# Mutating a nanobody against an ABC transporter ATPase

The target was an ABC transporter ATPase from a Gemmatimonadota bacterium.

Target sequence: MMTRSPGGRPSPHRGDAGLEDFPGSARIWIFGTDRALEAREAEDLLGSVDEFLQAWAAHGVPLRAARTWRHGRFLIVAVDMERVPPSGCSIDSLVHVLRDLEGRLGARFLGNEAVWYRDEGGVIQRASRPEFRELARRGGVTPRSVVFDNSITALSELRAGRWEGPASERWHAALF

Starting nanobody, numbered sequentially along the chain: EVQLVESGGGLVQAGGSLRLSCVASGISIAFDAMAWYRQPPGNERDWVATIEKGATRYADSVKGRFTVSRDNAKNTLYLQMNSLEPEDTATYYCWDVDEVIWGQGTLVTVSS

Here is the predicted structure of the unmutated complex.
Amino acid sequence: MMTRSPGGRPSPHRGDAGLEDFPGSARIWIFGTDRALEAREAEDLLGSVDEFLQAWAAHGVPLRAARTWRHGRFLIVAVDMERVPPSGCSIDSLVHVLRDLEGRLGARFLGNEAVWYRDEGGVIQRASRPEFRELARRGGVTPRSVVFDNSITALSELRAGRWEGPASERWHAALF
Amino acid sequence: EVQLVESGGGLVQAGGSLRLSCVASGISIAFDAMAWYRQPPGNERDWVATIEKGATRYADSVKGRFTVSRDNAKNTLYLQMNSLEPEDTATYYCWDVDEVIWGQGTLVTVSS
Repeated sequence: MMTRSPGGRPSPHRGDAGLEDFPGSARIWIFGTDRALEAREAEDLLGSVDEFLQAWAAHGVPLRAARTWRHGRFLIVAVDMERVPPSGCSIDSLVHVLRDLEGRLGARFLGNEAVWYRDEGGVIQRASRPEFRELARRGGVTPRSVVFDNSITALSELRAGRWEGPASERWHAALF
Repeated sequence: EVQLVESGGGLVQAGGSLRLSCVASGISIAFDAMAWYRQPPGNERDWVATIEKGATRYADSVKGRFTVSRDNAKNTLYLQMNSLEPEDTATYYCWDVDEVIWGQGTLVTVSS
């Protein structure tokens, strides 16, 4: 059980709340929604994900998995790779559950080329890469703008602050 | 034990003001998105306002009359309600968006 004592613990706003007991080697997936979900929608999403995680397995062996939900926009799923790594079928089943939820909620979670960023008011927005480049050209975003790098794959990267932060420090720098 | 406890509700005449509080225990709300919802009698819960890192959003029906804020030192979310109308009568709920946790609710009754 991880404690909240100082030393060896990341900043409290690093996004891994609920994953404190997982090793840094844990594999993560970050799914950004195309719109903010309302309370009822979030309850439905997370109830379905929690139900799925209870039964999630690779080759019949249960996975040690958890999720966290951040900012009303991001589902983060983690698997403890030091216990049982997920199989391709395991990953396919996760994608299948999320695709069914997309249909039921009328929202998208399985996007792949979008940019999530905070606008001037601090509100999380989603743009295509061409839209984000146009925002940059017009001065609506800058290299100092906060973006979310949903492509990170390890819990250690999330704990190190690589998920949310200035665009200049992430792959998004190439969009300016 | 994680709890959100609302207070500050009551009976108020139309045109009046109330300030609702939501005190969190067992978690820090400093970095969470937090929201207020309300449930008018016989109706579903409706979104009222959200605050995240200082960004605020409001339902059209309350813009200009209600202000959401928080005091991280007190681990407390606030809803300042001004120019209250009978249509604002509802049970008001605090909602932690990130933890997906409701408060108990506090009743606001606005009389004409």

Every structure and binding effect described here was computed rather than measured.

## CDR1 and the charges around target Arg70 and His71

Round 1 tried Ser28→Thr in CDR1, which left the ranking about the same and was not kept. The serine had no steady partner, and threonine only grazed target Arg14, so the extra methyl group probably had little to act on.

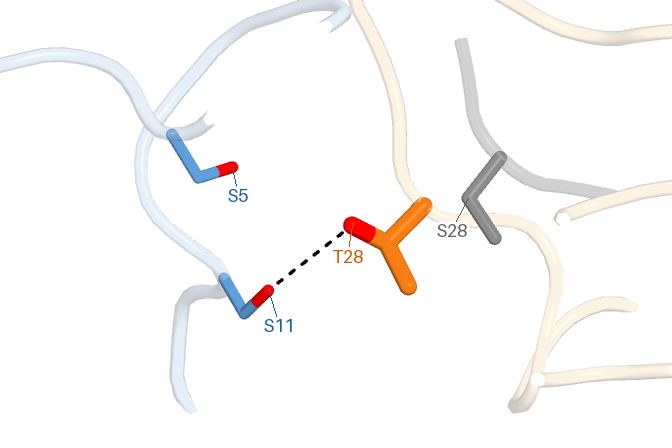
Ser28→Thr near target Ser5 and Ser11, with the old side chain in gray, the new one in orange and target residues in blue. Only one of the repeated predictions is pictured each time, with dashes for its possible hydrogen bonds; a bond that most other predictions lack is treated as absent in the text.

In round 2, Phe31→Met + Glu52→Lys ranked far worse and was dropped. Binder Phe31 had rested against target Pro12 and His13, while Glu52 in CDR2 had hydrogen-bonded to target His71 and formed a salt bridge with target Arg118. The variant could not be placed reliably. Losing the aromatic ring or bringing a positive charge toward that arginine could each have been responsible.

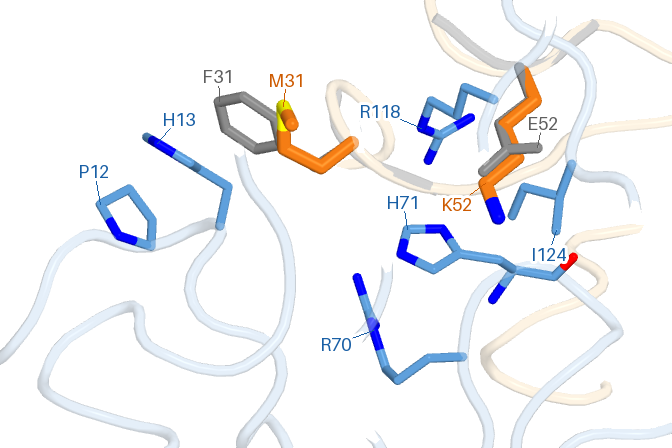
Phe31→Met + Glu52→Lys overlaid on the earlier pose, with target Pro12, His13, His71 and Arg118.

Round 3, Phe31→His + Asp98→His, gave a far poorer predicted binder, so the starting sequence remained the working design. Asp98 in CDR3 had made a salt bridge with target Arg70 and a hydrogen bond to the backbone of target His71. No dependable binding geometry emerged for the variant. A mostly neutral histidine cannot replace a carboxylate in a salt bridge, although the more polar ring at binder position 31 may also have hurt.

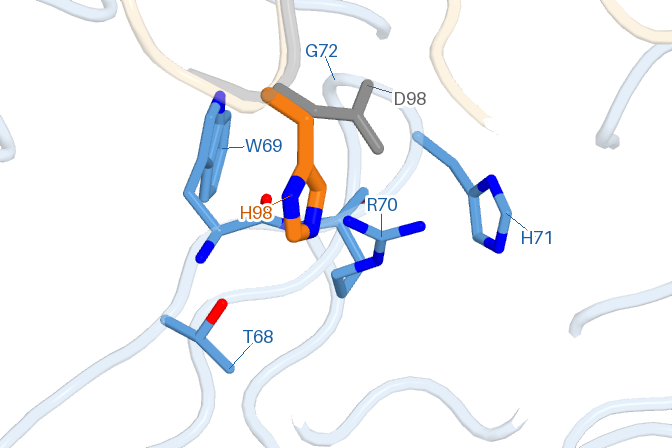
Asp98→His overlaid on the earlier pose, beside target Trp69, Arg70 and His71.

Round 4 introduced Ala33→Asp + Glu99→Gln, which was expected to enhance affinity and became the working design. Neither original residue had held a steady contact. The new Asp33 in CDR1 lay against target His71 and hydrogen-bonded to it, while Gln99 in CDR3 just brushed target Ala17. Binder Glu52 gave up its own hold on His71, and binder Lys53 no longer sat near the like charge of target Arg118. Binder Phe31 and Val100 picked up target Arg14 and Trp69, respectively. A carboxylate is a good acceptor for a histidine NH, making Asp33 a plausible contributor, but the mutations were not tested separately.

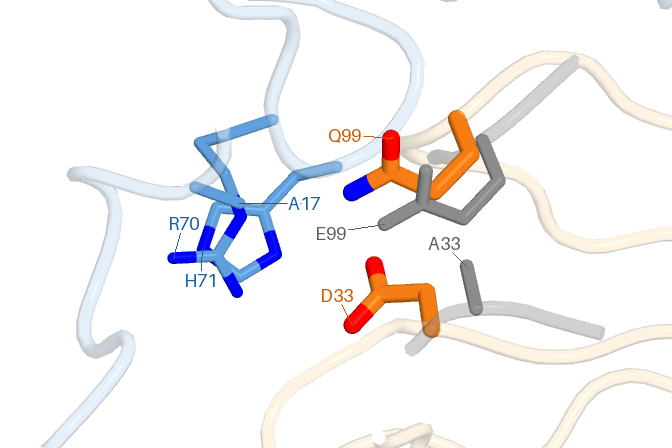
Ala33→Asp + Glu99→Gln with target Ala17, Arg70 and His71.

## CDR2 and the target stretch from Arg118 to Val123

Glu52→Trp, in round 5, ranked higher and was carried forward. The glutamate's salt bridge to target Arg118 gave way to an indole lying against target Arg118 and Gly122. The nanobody shifted, bringing its Val97 onto target His71, while its Phe31, Ala55 and Val100 let go of target Arg14, Gly122 and Leu46, respectively. A broad aromatic face can stack on arginine and cover the backbone exposed at a glycine, which was perhaps worth more here than the charge pair.

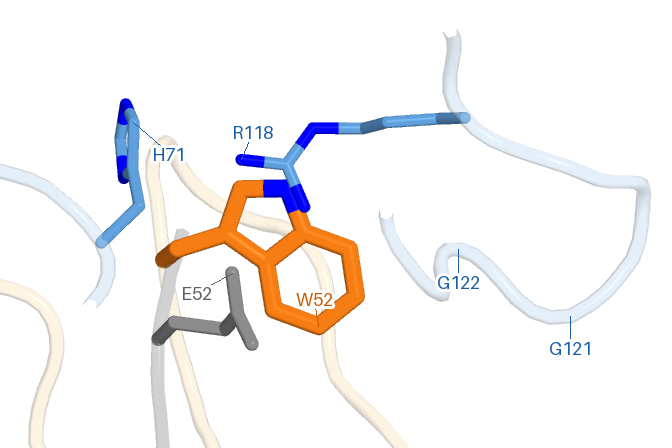
Glu52→Trp with target His71, Arg118, Gly121 and Gly122.

Round 6 tested Arg57→Leu in CDR2, which was predicted to be harmful and was discarded. Arginine had leaned on target Val123, whereas leucine only skimmed target Gly121 and Val123 in an altered pose. Leucine might seem a natural partner for valine, but it probably lacked the reach.

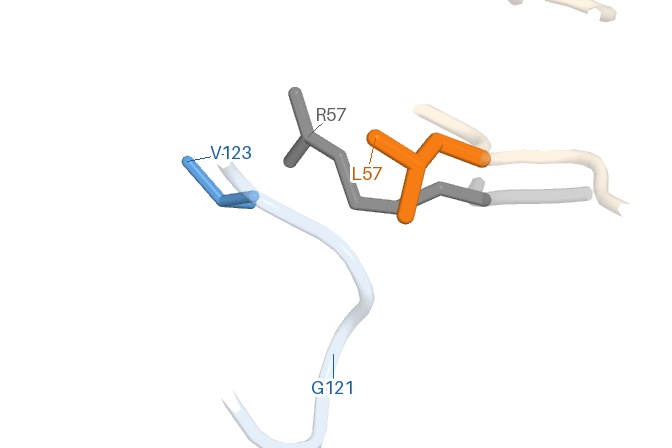
Arg57→Leu beside target Gly121 and Val123.

With Ala55→Gly, round 7 produced a better predicted binder, which became the working design. Neither residue at this CDR2 position had a steady target contact, so the contacts did not explain the gain. Glycine allows backbone angles that alanine disfavors and may have eased the turn of the loop.

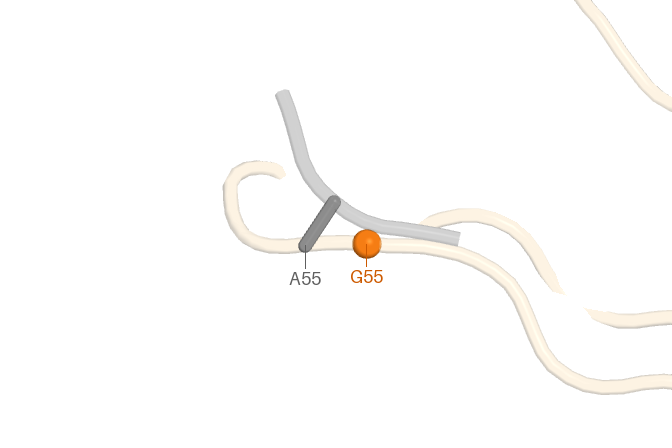
Ala55→Gly, with no target residue close enough to be drawn.

Round 8 combined Asp33→Ser + Arg57→Asp, ranked far lower and was rejected. In the working design, Asp33 held target His71, and Arg57 now lay along target Gly121, Gly122 and Val123. The variant had no trustworthy placement. Serine may have been too short for the histidine, and aspartate both shortened binder position 57 and reversed its charge, but their shares of the loss could not be separated.

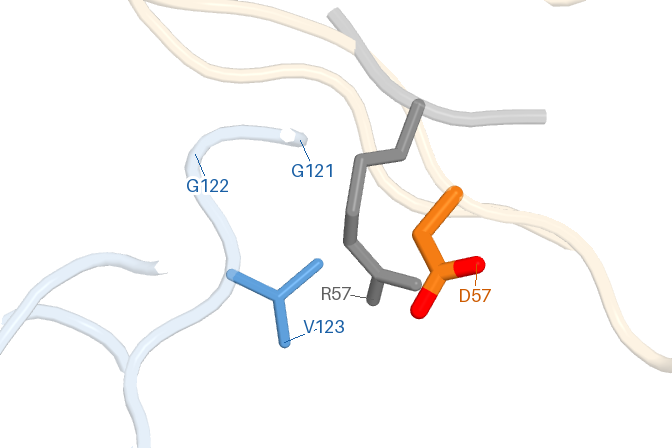
Arg57→Asp with target Gly121, Gly122 and Val123.

## The target's N-terminal loop and the helix around Glu43

Round 9 applied Ser28→Thr to the updated working design, where it was predicted to be harmless but offered no gain and was not adopted. Serine had lightly touched target Ser5 and Ser11, and threonine made no lasting contact. Those glancing contacts apparently mattered little.

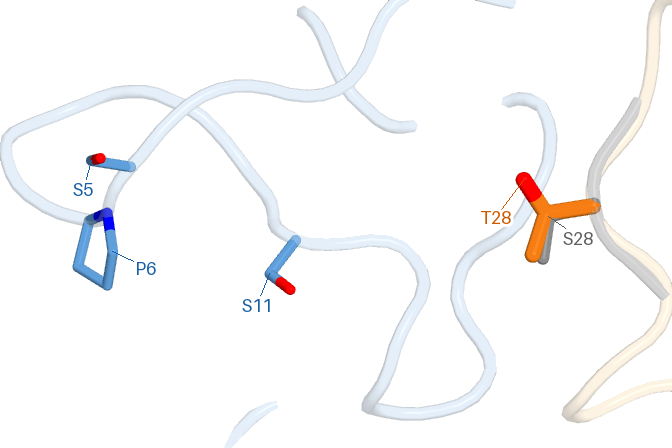
Ser28→Thr near target Ser5, Pro6 and Ser11.

Val100→Ala, in round 10, was expected to reduce affinity, so the valine stayed. This CDR3 residue had nestled against Ala42, Glu43 and Leu46 on a target helix, and alanine kept only a faint contact with Glu43. Removing the valine's methyl groups probably left that patch poorly filled.

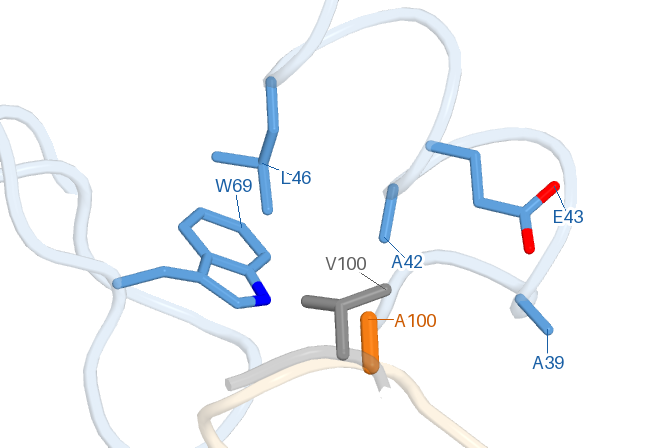
Val100→Ala with target Ala39, Ala42, Glu43, Leu46 and Trp69.

## The surface around target Arg118 and His71

In round 11, Trp52→Leu ranked far worse and was set aside. Leucine sat on target Val123 instead of target Arg118 and Gly122, and the pose moved. Binder Asp32 and Lys53 gained salt bridges to target Arg70 and Glu164, respectively, and binder Val100 reached target Trp69. These additions apparently could not make up for losing the flat indole.

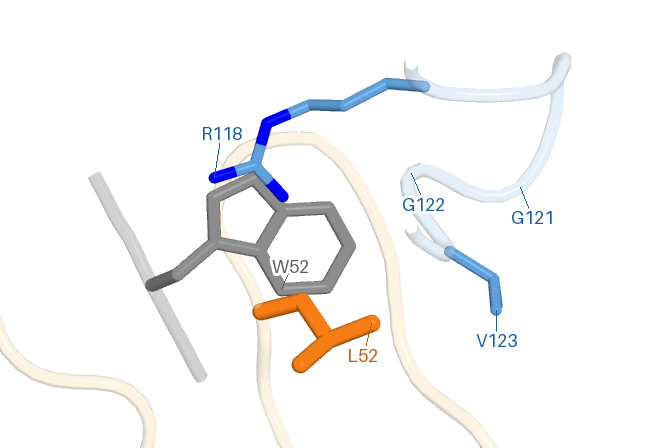
Trp52→Leu with target Arg118, Gly121, Gly122 and Val123.

Round 12, Ser28→Thr + Trp52→Met, gave a much poorer predicted binder and was not kept. Thr28 lost the light contacts with target Ser5 and Ser11. Met52 settled on target Gly122 and Val123 in a shifted pose, leaving target Arg118. Because Ser28→Thr alone had been neutral, the methionine was the likely cause, suggesting that hydrophobicity alone was not enough at this position.

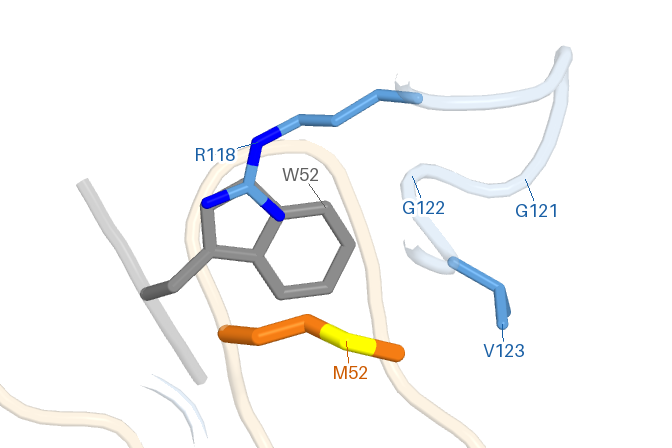
Trp52→Met with target Arg118, Gly121, Gly122 and Val123.

Asp33→Tyr, in round 13, was predicted to be very harmful, and the aspartate was retained. It had been hydrogen-bonded to target His71, whereas the tyrosine variant could not be positioned with any certainty. The bulky ring probably removed that bond and crowded a site suited to a short side chain.

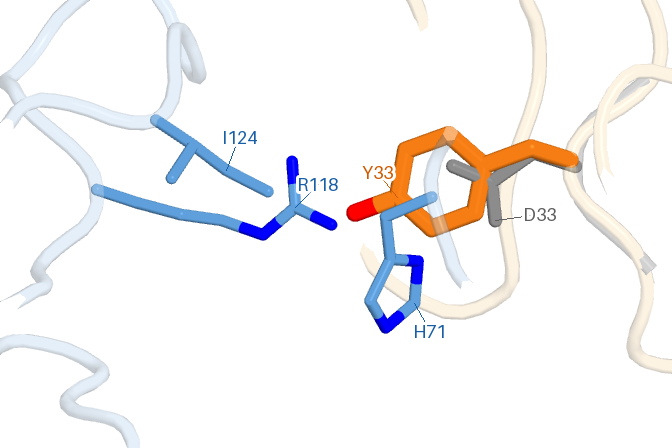
Asp33→Tyr overlaid on the earlier pose, with target His71, Arg118 and Ile124.

## Contacts at target Pro12, Ala39 and Val123

Round 14 paired Phe31→Met + Arg57→Met, which ranked far lower and was dropped. Met31 kept target His13 and made a hydrogen bond through its backbone to target Arg70, but lost target Pro12. Met57 only brushed target Gly121 and Val123, where arginine had fitted closely. The nanobody moved, and its Trp102 gained a hydrogen bond to target Glu43. Looser packing at either mutated site could have explained the result.

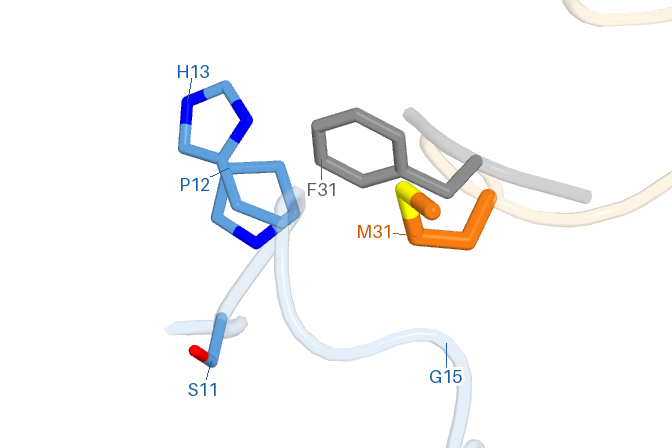
Phe31→Met with target Ser11, Pro12, His13 and Gly15.

In round 15, Trp95→Glu ranked about level with the working design, which stayed unchanged. The CDR3 tryptophan had rested on target Ala39, and glutamate found no steady partner. Binder Val100 picked up the contact with that alanine, which may explain why so drastic a change was tolerated.

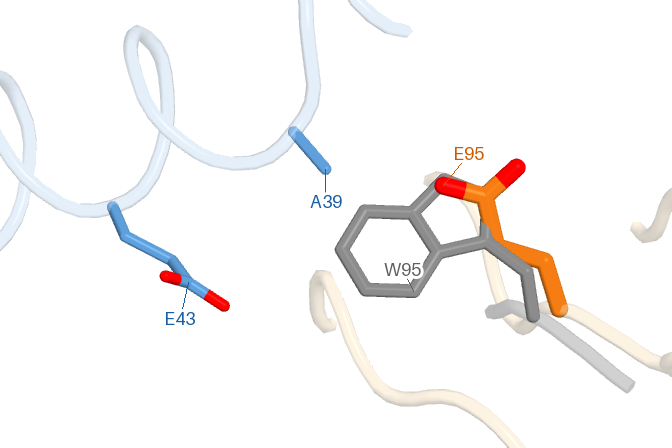
Trp95→Glu near target Ala39 and Glu43.

Round 16 tried Arg57→Phe, which was expected to reduce affinity sharply and was rejected. The ring contacted target Gly122 and Val123 but not Gly121, and the pose shifted. Binder Asp32 gained a salt bridge to target Arg70 and binder Val100 met target Trp69, without rescuing the variant. Arginine's combination of length, flexibility and a charged tip seemed to suit this stretch better than any replacement tried.

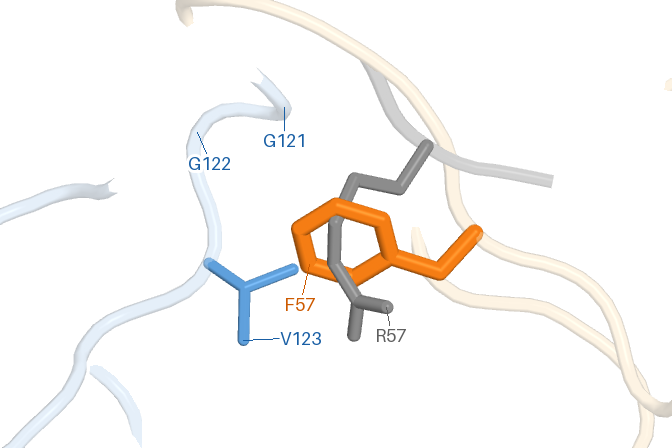
Arg57→Phe with target Gly121, Gly122 and Val123.

## The interface as a whole

The best design came from round 7 and carried Ala33→Asp + Glu52→Trp + Ala55→Gly + Glu99→Gln. It ranked far better than the starting nanobody, and its interface was predicted with confidence.

Final sequence: EVQLVESGGGLVQAGGSLRLSCVASGISIAFDDMAWYRQPPGNERDWVATIWKGGTRYADSVKGRFTVSRDNAKNTLYLQMNSLEPEDTATYYCWDVDQVIWGQGTLVTVSS

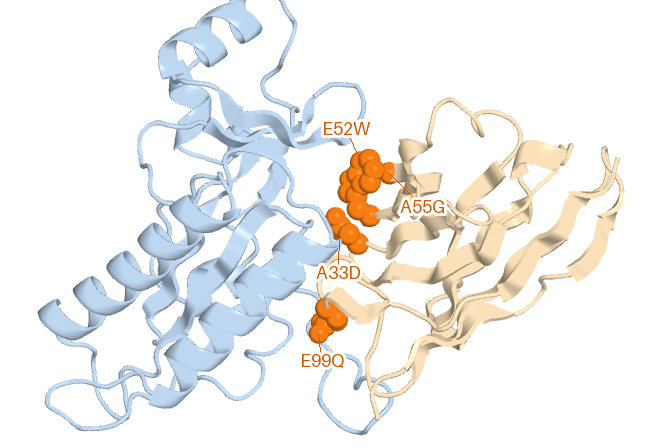
The final complex, with the target in pale blue, the binder in pale orange and side chains that differ from the start as orange spheres.

The predictions favored a broad aromatic at binder position 52, against target Arg118 and Gly122, and arginine at 57, along target Gly121 to Val123, with glycine at 55 in the loop between them. They also favored a short hydrogen-bond acceptor, Asp33, facing target His71, and valine over alanine at binder position 100, against the target helix. Binder Phe31 on target Pro12 and His13, and binder Asp98 paired with target Arg70, looked worth preserving, although both were only changed alongside other mutations. Binder positions 28 and 95 tolerated the substitutions tried.

The changes to avoid, by these predictions, were aliphatic side chains at binder position 52, hydrophobic replacements at 57, a bulky ring at 33 and truncation at 100. Salt bridges gained elsewhere did not compensate for replacing the binder's Trp52 or Arg57.